A tryptophan on a β-strand marks this site, a surface of strands and short loops on the histone-binding protein RBBP4 N-terminal domain-containing protein of flowering plants (Mesangiospermae). The binder is a 93-residue minibinder. All structures and outcomes here are computed, and none has been checked by experiment.

Target sequence: MVNSLSFNPFNEWILATASGDGTIKLFDLRKLSRSLHAFDNHEGEVFQVEWNPNLETVLASHAADKRVMIWDVSRIGEEQADEDAGDGPPELLFVHGGHTAKISELSWNPSEKWVVASVAEDNVLQIWEVAESIYSDDTSNSNNASFLST

Starting binder: GKLRIQIPQAVIIENGKLYLRVYDLNDELQFEKSSEVAAPSKIVEIHQLRPEKEGENSKLPIEVVLANGDVFLIERKYDKDGKFLSARITKIN

Modelled complex:
């Protein structure tokens, strides 16, 4: 069961889906017969997925595991050290674990591109940001993909 | 690694009030503002709105909609370097 859809605001052909089976899938509408990628790191049903309005390759998701996850699809397939692999695949940038109840909604900030607001059923709205060290610490070997662009 | 549990800003409803709380990196409260809430209710919608300039400062509004129909506008103010300055909470309905 698909719980949520989000079309990429920079590429009209790219769609992300949130599924009750615990996966997020990336599709190209021109070749719907198979997904481009599946993100299966959430532990439980994925309720929402949402592309960043200002960063073409970045999307957020929330699920029954009470986590919000931030993904960068340009990092799919990057090499990483064995010690880093325990933290998830290279495309998983950031996990917000501040919620202790079921998350009901998330929202990207329209101008502060790494800022997220999320609210849970305990009636606590949290406003937080992907840590600067994650997105500002690029090296020459860290980003190799034009996955969504020509 | 990638997991963070820190909550830099929170909007909480308790004791008949809606609070905005802003914390530093050591989880110490640095700013608190509140507004009256007529009856206990849940947050059902959040809308981060387009920023507004005030000279060199910026206001970043967020609209919080409650199940009882109340709508609060939380206007967070930042300087030109992105440092939090203050906030205002207004019931707009």
């Amino acid at each position: 069961m698909v719980n949520s859809l989000s079309f990429n605001p920079f590429n009209e052909w790219i769609l992300a889906t949130a599924s009750g089976d615990g996966t997020i899938k990336l599709f190209d509408l021109r070749k719907l017969s198979r997904s481009l990628h599946a993100f299966d790191n959430h532990e439980g049903e994925v309720f929402q997925v949402e592309w960043n309005p200002n960063l073409e390759t970045v999307l957020a998701s929330h699920a029954a595991d009470k986590r919000v996850m931030i993904w960068d699809v340009s990092r799919i397939g990057e090499e990483q050290a064995d010690e880093d692999a325990g933290d998830g695949p290279p495309e998983l940038l950031f996990v917000h674990g501040g919620h202790t109840a079921k998350i009901s909604e998330l929202s990207w900030n329209p101008s502060e591109k790494w800022v997220v607001a999320s609210v849970a059923e305990d009636n606590v709205l949290q406003i937080w940001e992907v840590a600067e060290s994650i997105y500002s610490d690029d090296t020459s070997n860290s980003n190799n993909a034009s996955f969504l662009s020509t | 690694g990638k997991l963070r549990i820190q909550i830099p800003q929170a909007v909480i409803i308790e004791n008949g009030k809606l609070y905005l709380r802003v914390y530093d990196l050591n989880d110490e409260l640095q700013f608190e503002k509140s507004s009256e809430v007529a009856a206990p209710s849940k947050i059902v919608e959040i809308h981060q709105l387009r920023p507004e300039k005030e000279g060199e400062n910026s206001k970043l509004p967020i609209e919080v909609v409650l199940a009882n129909g109340d709508v609060f506008l939380i206007e967070r103010k930042y300087d030109k370097d992105g440092k939090f300055l203050s906030a205002r909470i207004t019931k707009i309905n």

That tryptophan is the target's W128, and the binder's P8 rests against it. Every mutation is in the binder, and each mutant is compared with the running best, which begins as the starting design.

## Mutant 1: I5→Y

Problem: What follows from I5→Y, in the binder's N-terminal loop?

Solution: Predicted affinity is far lower. I5 lies against target G97, whereas the tyrosine mutant has no reliable modelled pose. Glycine lets a neighbour come close to the backbone, so an aromatic ring may be too bulky here. The starting design stays.

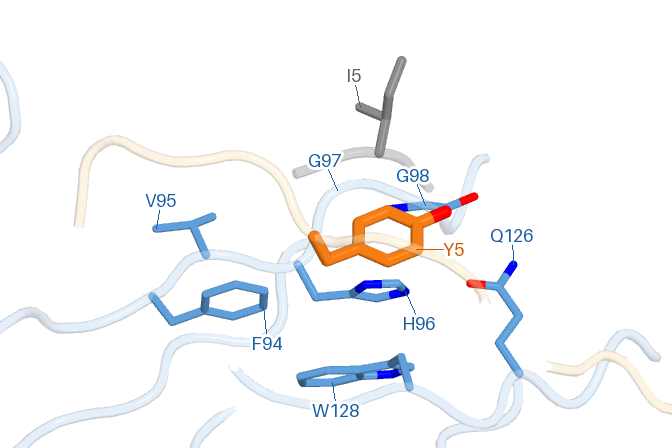
I5→Y overlaid on the earlier pose near target H96, G97 and G98, with the old side chain gray, the new one orange and target residues blue. Dashes in these pictures mark polar contacts in a single prediction; a bond that most other predictions lack is treated as absent in the text.

## Mutant 2: L3→K

Problem: How does L3→K, in the same loop, affect binding?

Solution: It is predicted to impair binding severely. L3 contacts target R67 and V95, but with lysine the complex cannot be placed with confidence. A positive charge plausibly suits neither the arginine nor the nonpolar valine. The mutation is dropped.

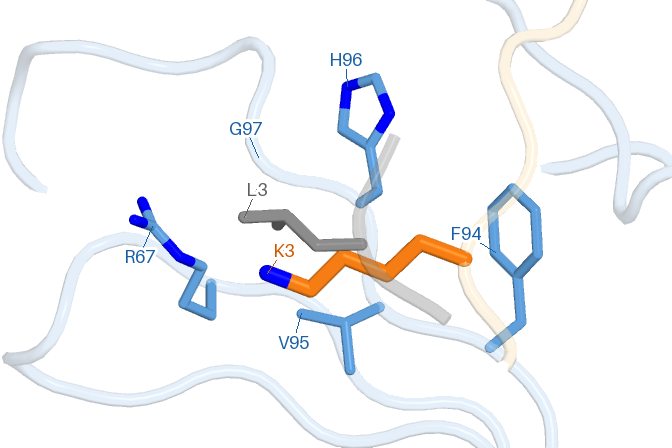
L3→K overlaid on the earlier pose, beside target R67, F94 and V95.

## Mutant 3: Q9→Y and I46→S

Problem: What happens when Q9→Y in strand 1 accompanies I46→S in strand 4?

Solution: The pair is expected to reduce affinity greatly. Q9 pairs its backbone with target I127, and I46 nestles among target E105, S107, A117, S118 and L125. The mutant yields no dependable pose. Serine may leave that pocket underfilled, or tyrosine may crowd the strand pairing, and this mutant cannot separate the two. Neither is kept.

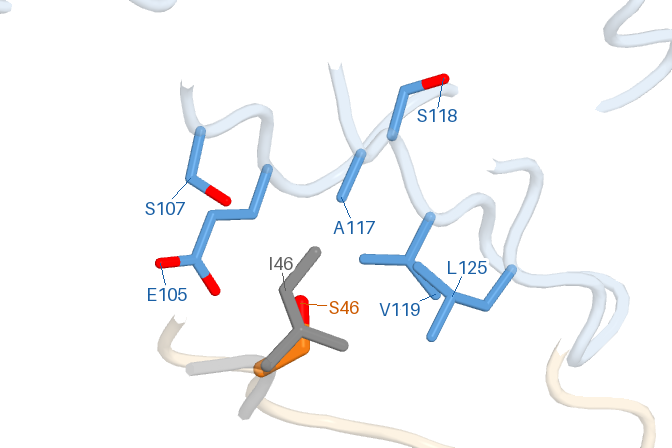
I46→S among target E105, S107, A117, S118, V119 and L125.

## Mutant 4: Q9→A

Problem: What does Q9→A do on its own?

Solution: This mutation is predicted to improve binding. Alanine gives up glutamine's packing against target I127 but preserves the backbone hydrogen bond. Binder I13 gains a backbone pairing with target N123, while binder I46 adds a backbone bond to target E105 and contact with V119. Binder I7 loses touch with target G98. A smaller side chain may let the strands settle together more fully. This mutant becomes the running best.

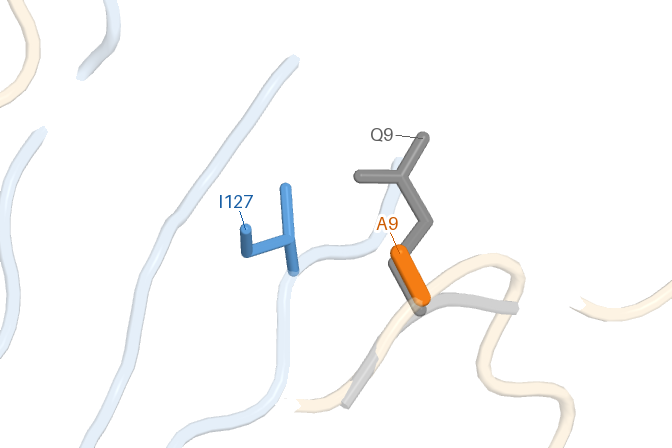
Q9→A next to target I127.

## Mutant 5: Q6→R and E45→R

Problem: How do two arginines fare, Q6→R in the N-terminal loop and E45→R in strand 4?

Solution: Predicted affinity is higher. Before and after, position 6 only grazes target H96 and W128, and position 45 only grazes target E105, so the contacts do not explain the gain. Removing a negative charge near E105 could help, but neither mutation can be credited alone. Both join the running best.

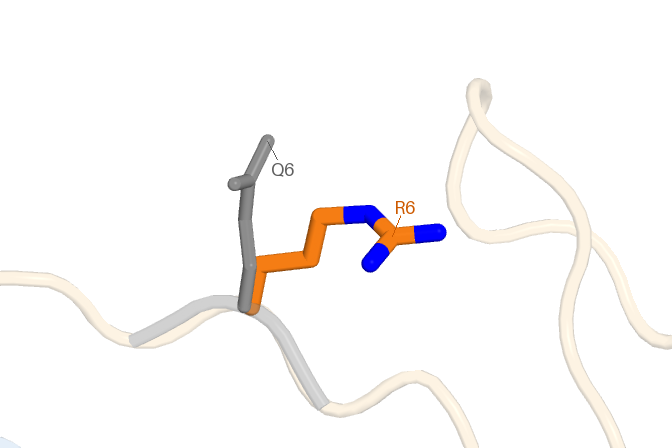
Q6→R, with no target residue near enough to be drawn.

## Mutant 6: I46→V

Problem: What is the effect of I46→V, which removes one carbon from a strand 4 side chain?

Solution: A large drop in affinity is predicted. I46 packs against target E105, L106, S107, A117, S118, V119 and L125. Valine retains the backbone bond to E105 but packs only against V119 and L125. Binder I62 also loses target L125, though binder R45 now touches target E105. The pocket seems to need isoleucine's full reach, which might also account for the earlier serine mutant. I46 stays.

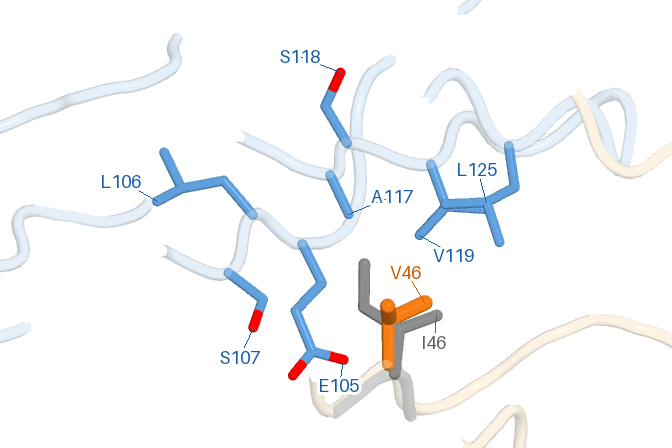
I46→V surrounded by target E105, L106, S107, A117, S118, V119 and L125.

## Mutant 7: P51→M

Problem: What comes of P51→M, in the loop after strand 4?

Solution: The change is expected to enhance affinity. Proline leans on target N109 and S111, whereas methionine makes a backbone hydrogen bond to S111, and binder L60 gains contact with target E112. Proline has no backbone NH and restricts its loop, so the benefit may come from freeing the backbone more than from methionine itself. M51 is carried forward.

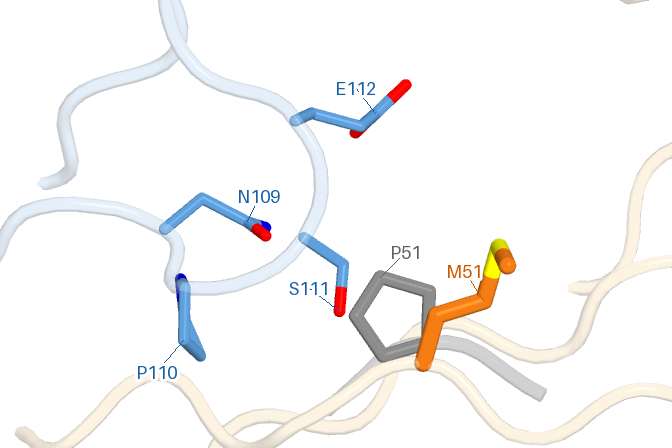
P51→M beside the target loop of N109, P110, S111 and E112.

## Mutant 8: S58→T

Problem: Does S58→T, in strand 6, alter binding?

Solution: Predicted affinity is essentially unchanged. Neither serine nor threonine makes a lasting contact with the target, so the extra methyl group has little to act on. The running best keeps S58.

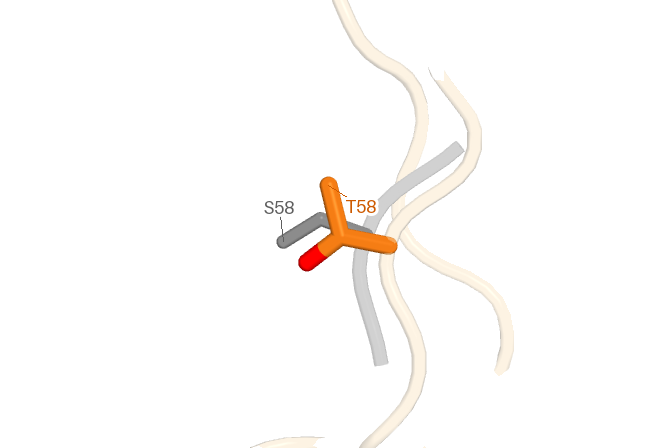
S58→T, with no target residue within drawing range.

## Mutant 9: Q48→L

Problem: What results from Q48→L, in strand 4?

Solution: Leucine is predicted to impair binding sharply. The glutamine side chain hydrogen-bonds to target N109 and to the backbone of target S107. Leucine can do neither, although its own backbone still bonds to S107 and it still packs against target W108, N109 and A117. Farther off, binder I12 loses target V124, and binder S41 and I43 lose contacts with target N123. The amide probably holds this strand in position. Q48 is retained.

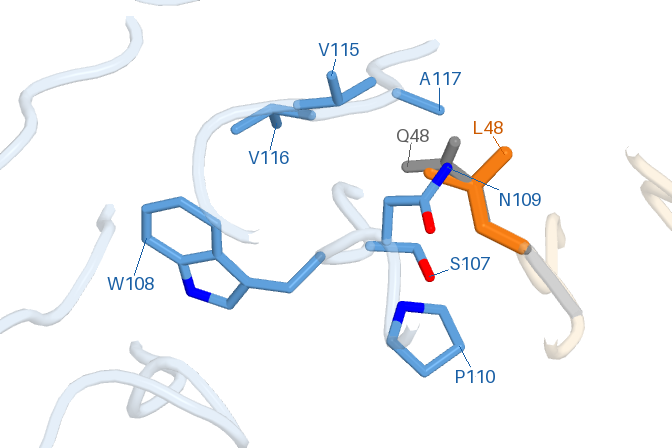
Q48→L near target S107, W108, N109 and A117.

## Mutant 10: V44→I

Problem: How does the binder respond to V44→I, also in strand 4?

Solution: Binding is predicted to stay about the same. Both residues merely brush target E105, so the added carbon finds nothing on the target to fill. V44 remains.

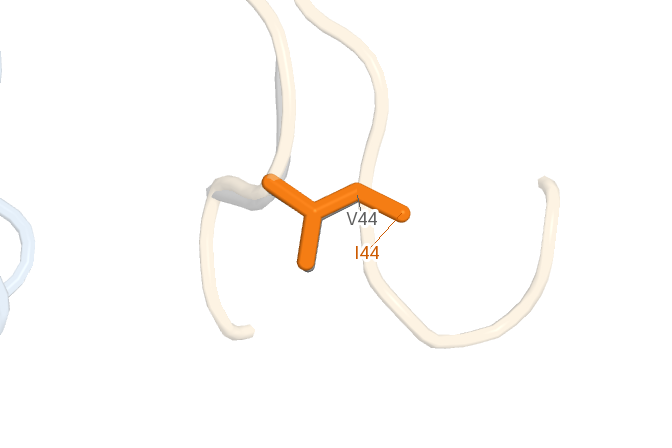
V44→I, with no target residue close enough to appear.

## Mutant 11: R76→L

Problem: What follows from R76→L, in strand 7?

Solution: Predicted affinity is much lower. Either residue hardly touches target I127, yet the pose shifts. Binder P8 leaves target I127 and W128, and binder A9 loses its backbone pairing with I127. A new salt bridge from binder R4 to target E129, and contacts from binder R50 and M51 to target S111 and E112, do not compensate. R76 may support the binder's shape, though its own target contacts offer no explanation. The arginine stays.

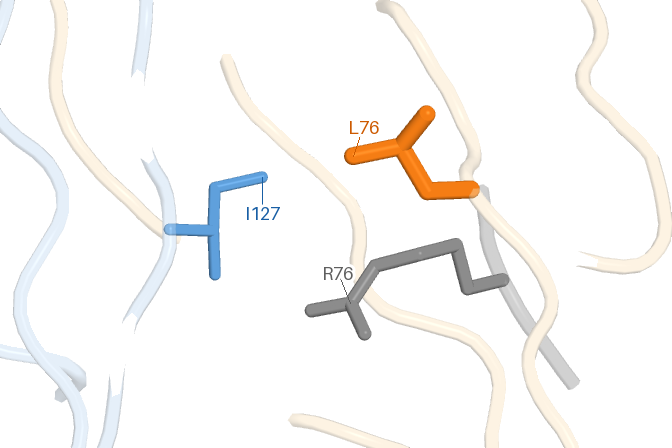
R76→L near target I127.

## Mutant 12: Q48→F

Problem: What does an aromatic ring do in strand 4, as Q48→F?

Solution: It is expected to reduce affinity. Phenylalanine packs more widely, adding target S107, P110 and V116, but all of Q48's hydrogen bonds disappear. Some peripheral contacts form, while binder S41 and I43 again lose contacts with target N123 and binder I46 stops packing against target E105. The wider packing may explain why the penalty is milder than with leucine, but both results suggest that this spot favors hydrogen bonding. The running best is unchanged.

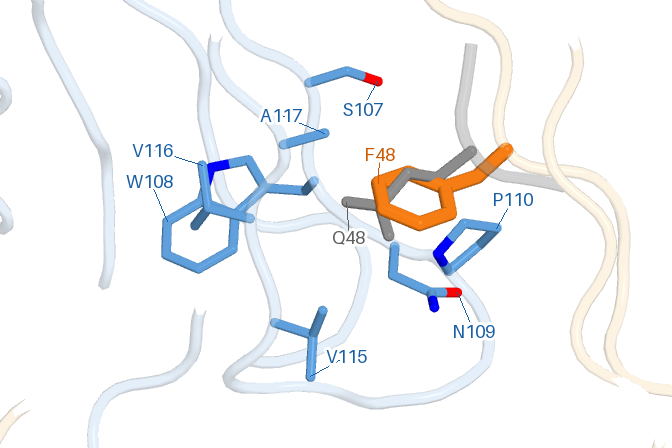
Q48→F among target S107, W108, N109, P110, V116 and A117.

## Mutant 13: A10→L

Problem: What is the outcome of A10→L, in strand 1?

Solution: Predicted affinity holds roughly level. Alanine scarcely reaches target L125 and Q126, while leucine packs against Q126. Binder I5 gains target H96, and binder I62 loses target L125. There appears to be room for leucine, but little reward for laying it on a polar side chain. A10 is kept.

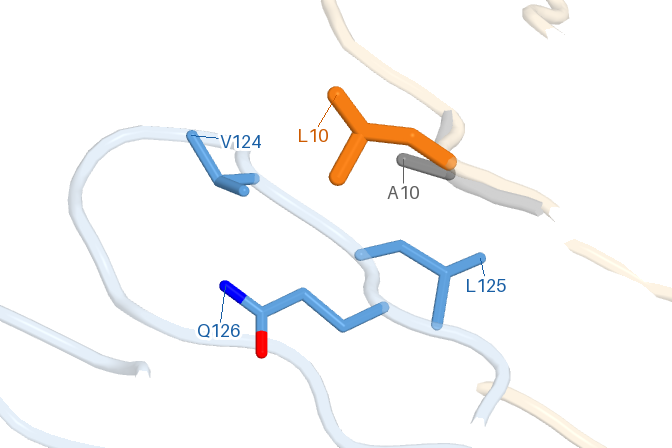
A10→L alongside target V124, L125 and Q126.

## Mutant 14: K2→G and L3→M

Problem: How do K2→G and L3→M act together at the N-terminus?

Solution: No appreciable change in affinity is predicted. In the running best, K2 has no stable target contact, and glycine makes none either. L3 now lies against target F94 and I134, and methionine keeps only I134, while binder K42 picks up target E121. Taken with the lysine mutant, this suggests that position 3 tolerates another nonpolar residue better than a positive charge, although the pose differs between the two cases. Neither mutation is adopted.

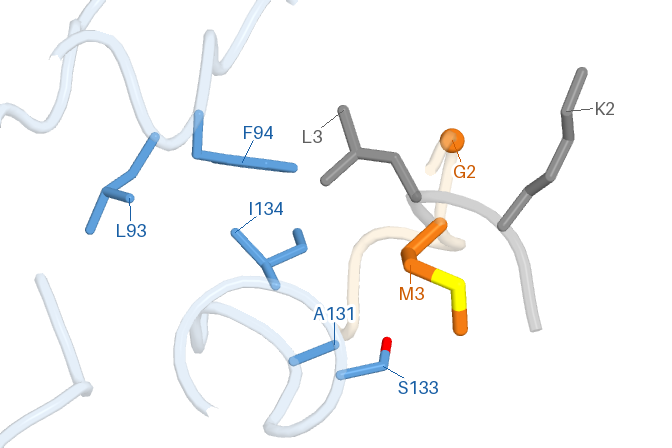
L3→M and K2→G near target L93, F94 and I134.

## Mutant 15: R45→K and L60→D

Problem: What happens with R45→K in strand 4 plus L60→D in strand 6?

Solution: Together they are predicted to impair binding. K45 forms a salt bridge with target E105, which R45 only skims. D60 trades leucine's packing against target E112 for hydrogen bonds to target S111, and binder K2 gains contacts with target D87, P89 and L92. However, binder Q48 loses its backbone bond to target S107 and its contact with W108, and binder P8 loses target I127. Aspartate near E112 may be repelled, but the loss cannot be assigned to either mutation. Both are discarded.

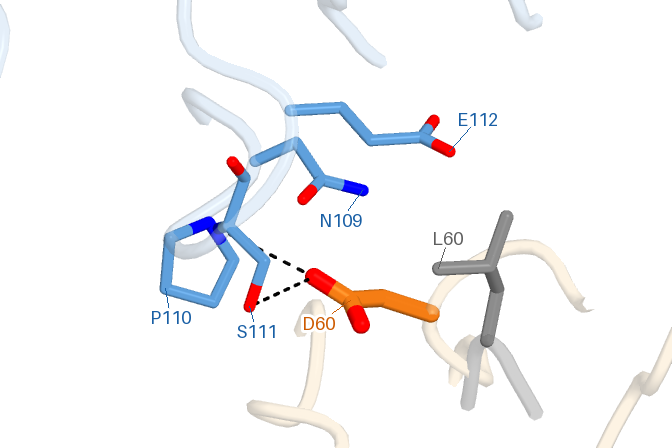
L60→D beside target N109, P110, S111 and E112.

## The overall best design

The overall best carries Q6→R, Q9→A, E45→R and P51→M. Its modelled interface is confident, and its predicted affinity is far higher than that of the starting design.

Final binder: GKLRIRIPAAVIIENGKLYLRVYDLNDELQFEKSSEVAAPSKIVRIHQLRMEKEGENSKLPIEVVLANGDVFLIERKYDKDGKFLSARITKIN

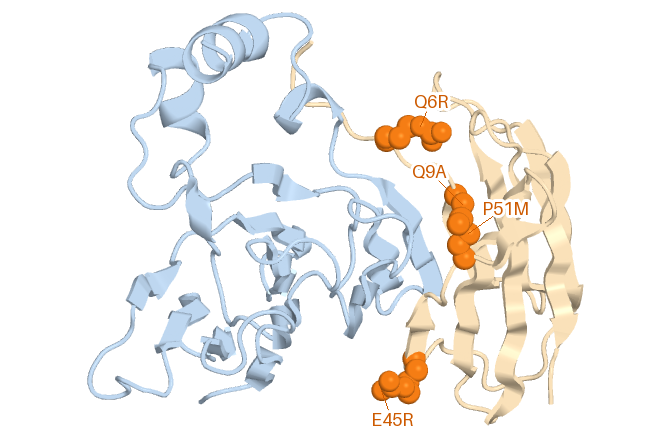
The final complex, with the target pale blue, the binder pale orange and the side chains that differ from the start as orange spheres.

## What this target wants

The predictions favor a binder that pairs backbones with the target's N123 to E129 strand, here through R6, A9, V11 and I13, with a small side chain at position 9. They favor isoleucine at binder position 46, filling the pocket around target L106, A117, V119 and L125, and glutamine at 48, hydrogen-bonding to target S107 and N109. At binder position 51 they prefer methionine to proline, probably for its backbone bond to target S111. Arginines at 6 and 45 are favored as a pair, while binder positions 10, 44 and 58 tolerate the changes tried without benefit.

The predictions argue against shortening I46, making position 48 nonpolar, placing tyrosine at 5 or lysine at 3, and combining K45 with D60. They also favor keeping binder R76, even though it scarcely meets the target.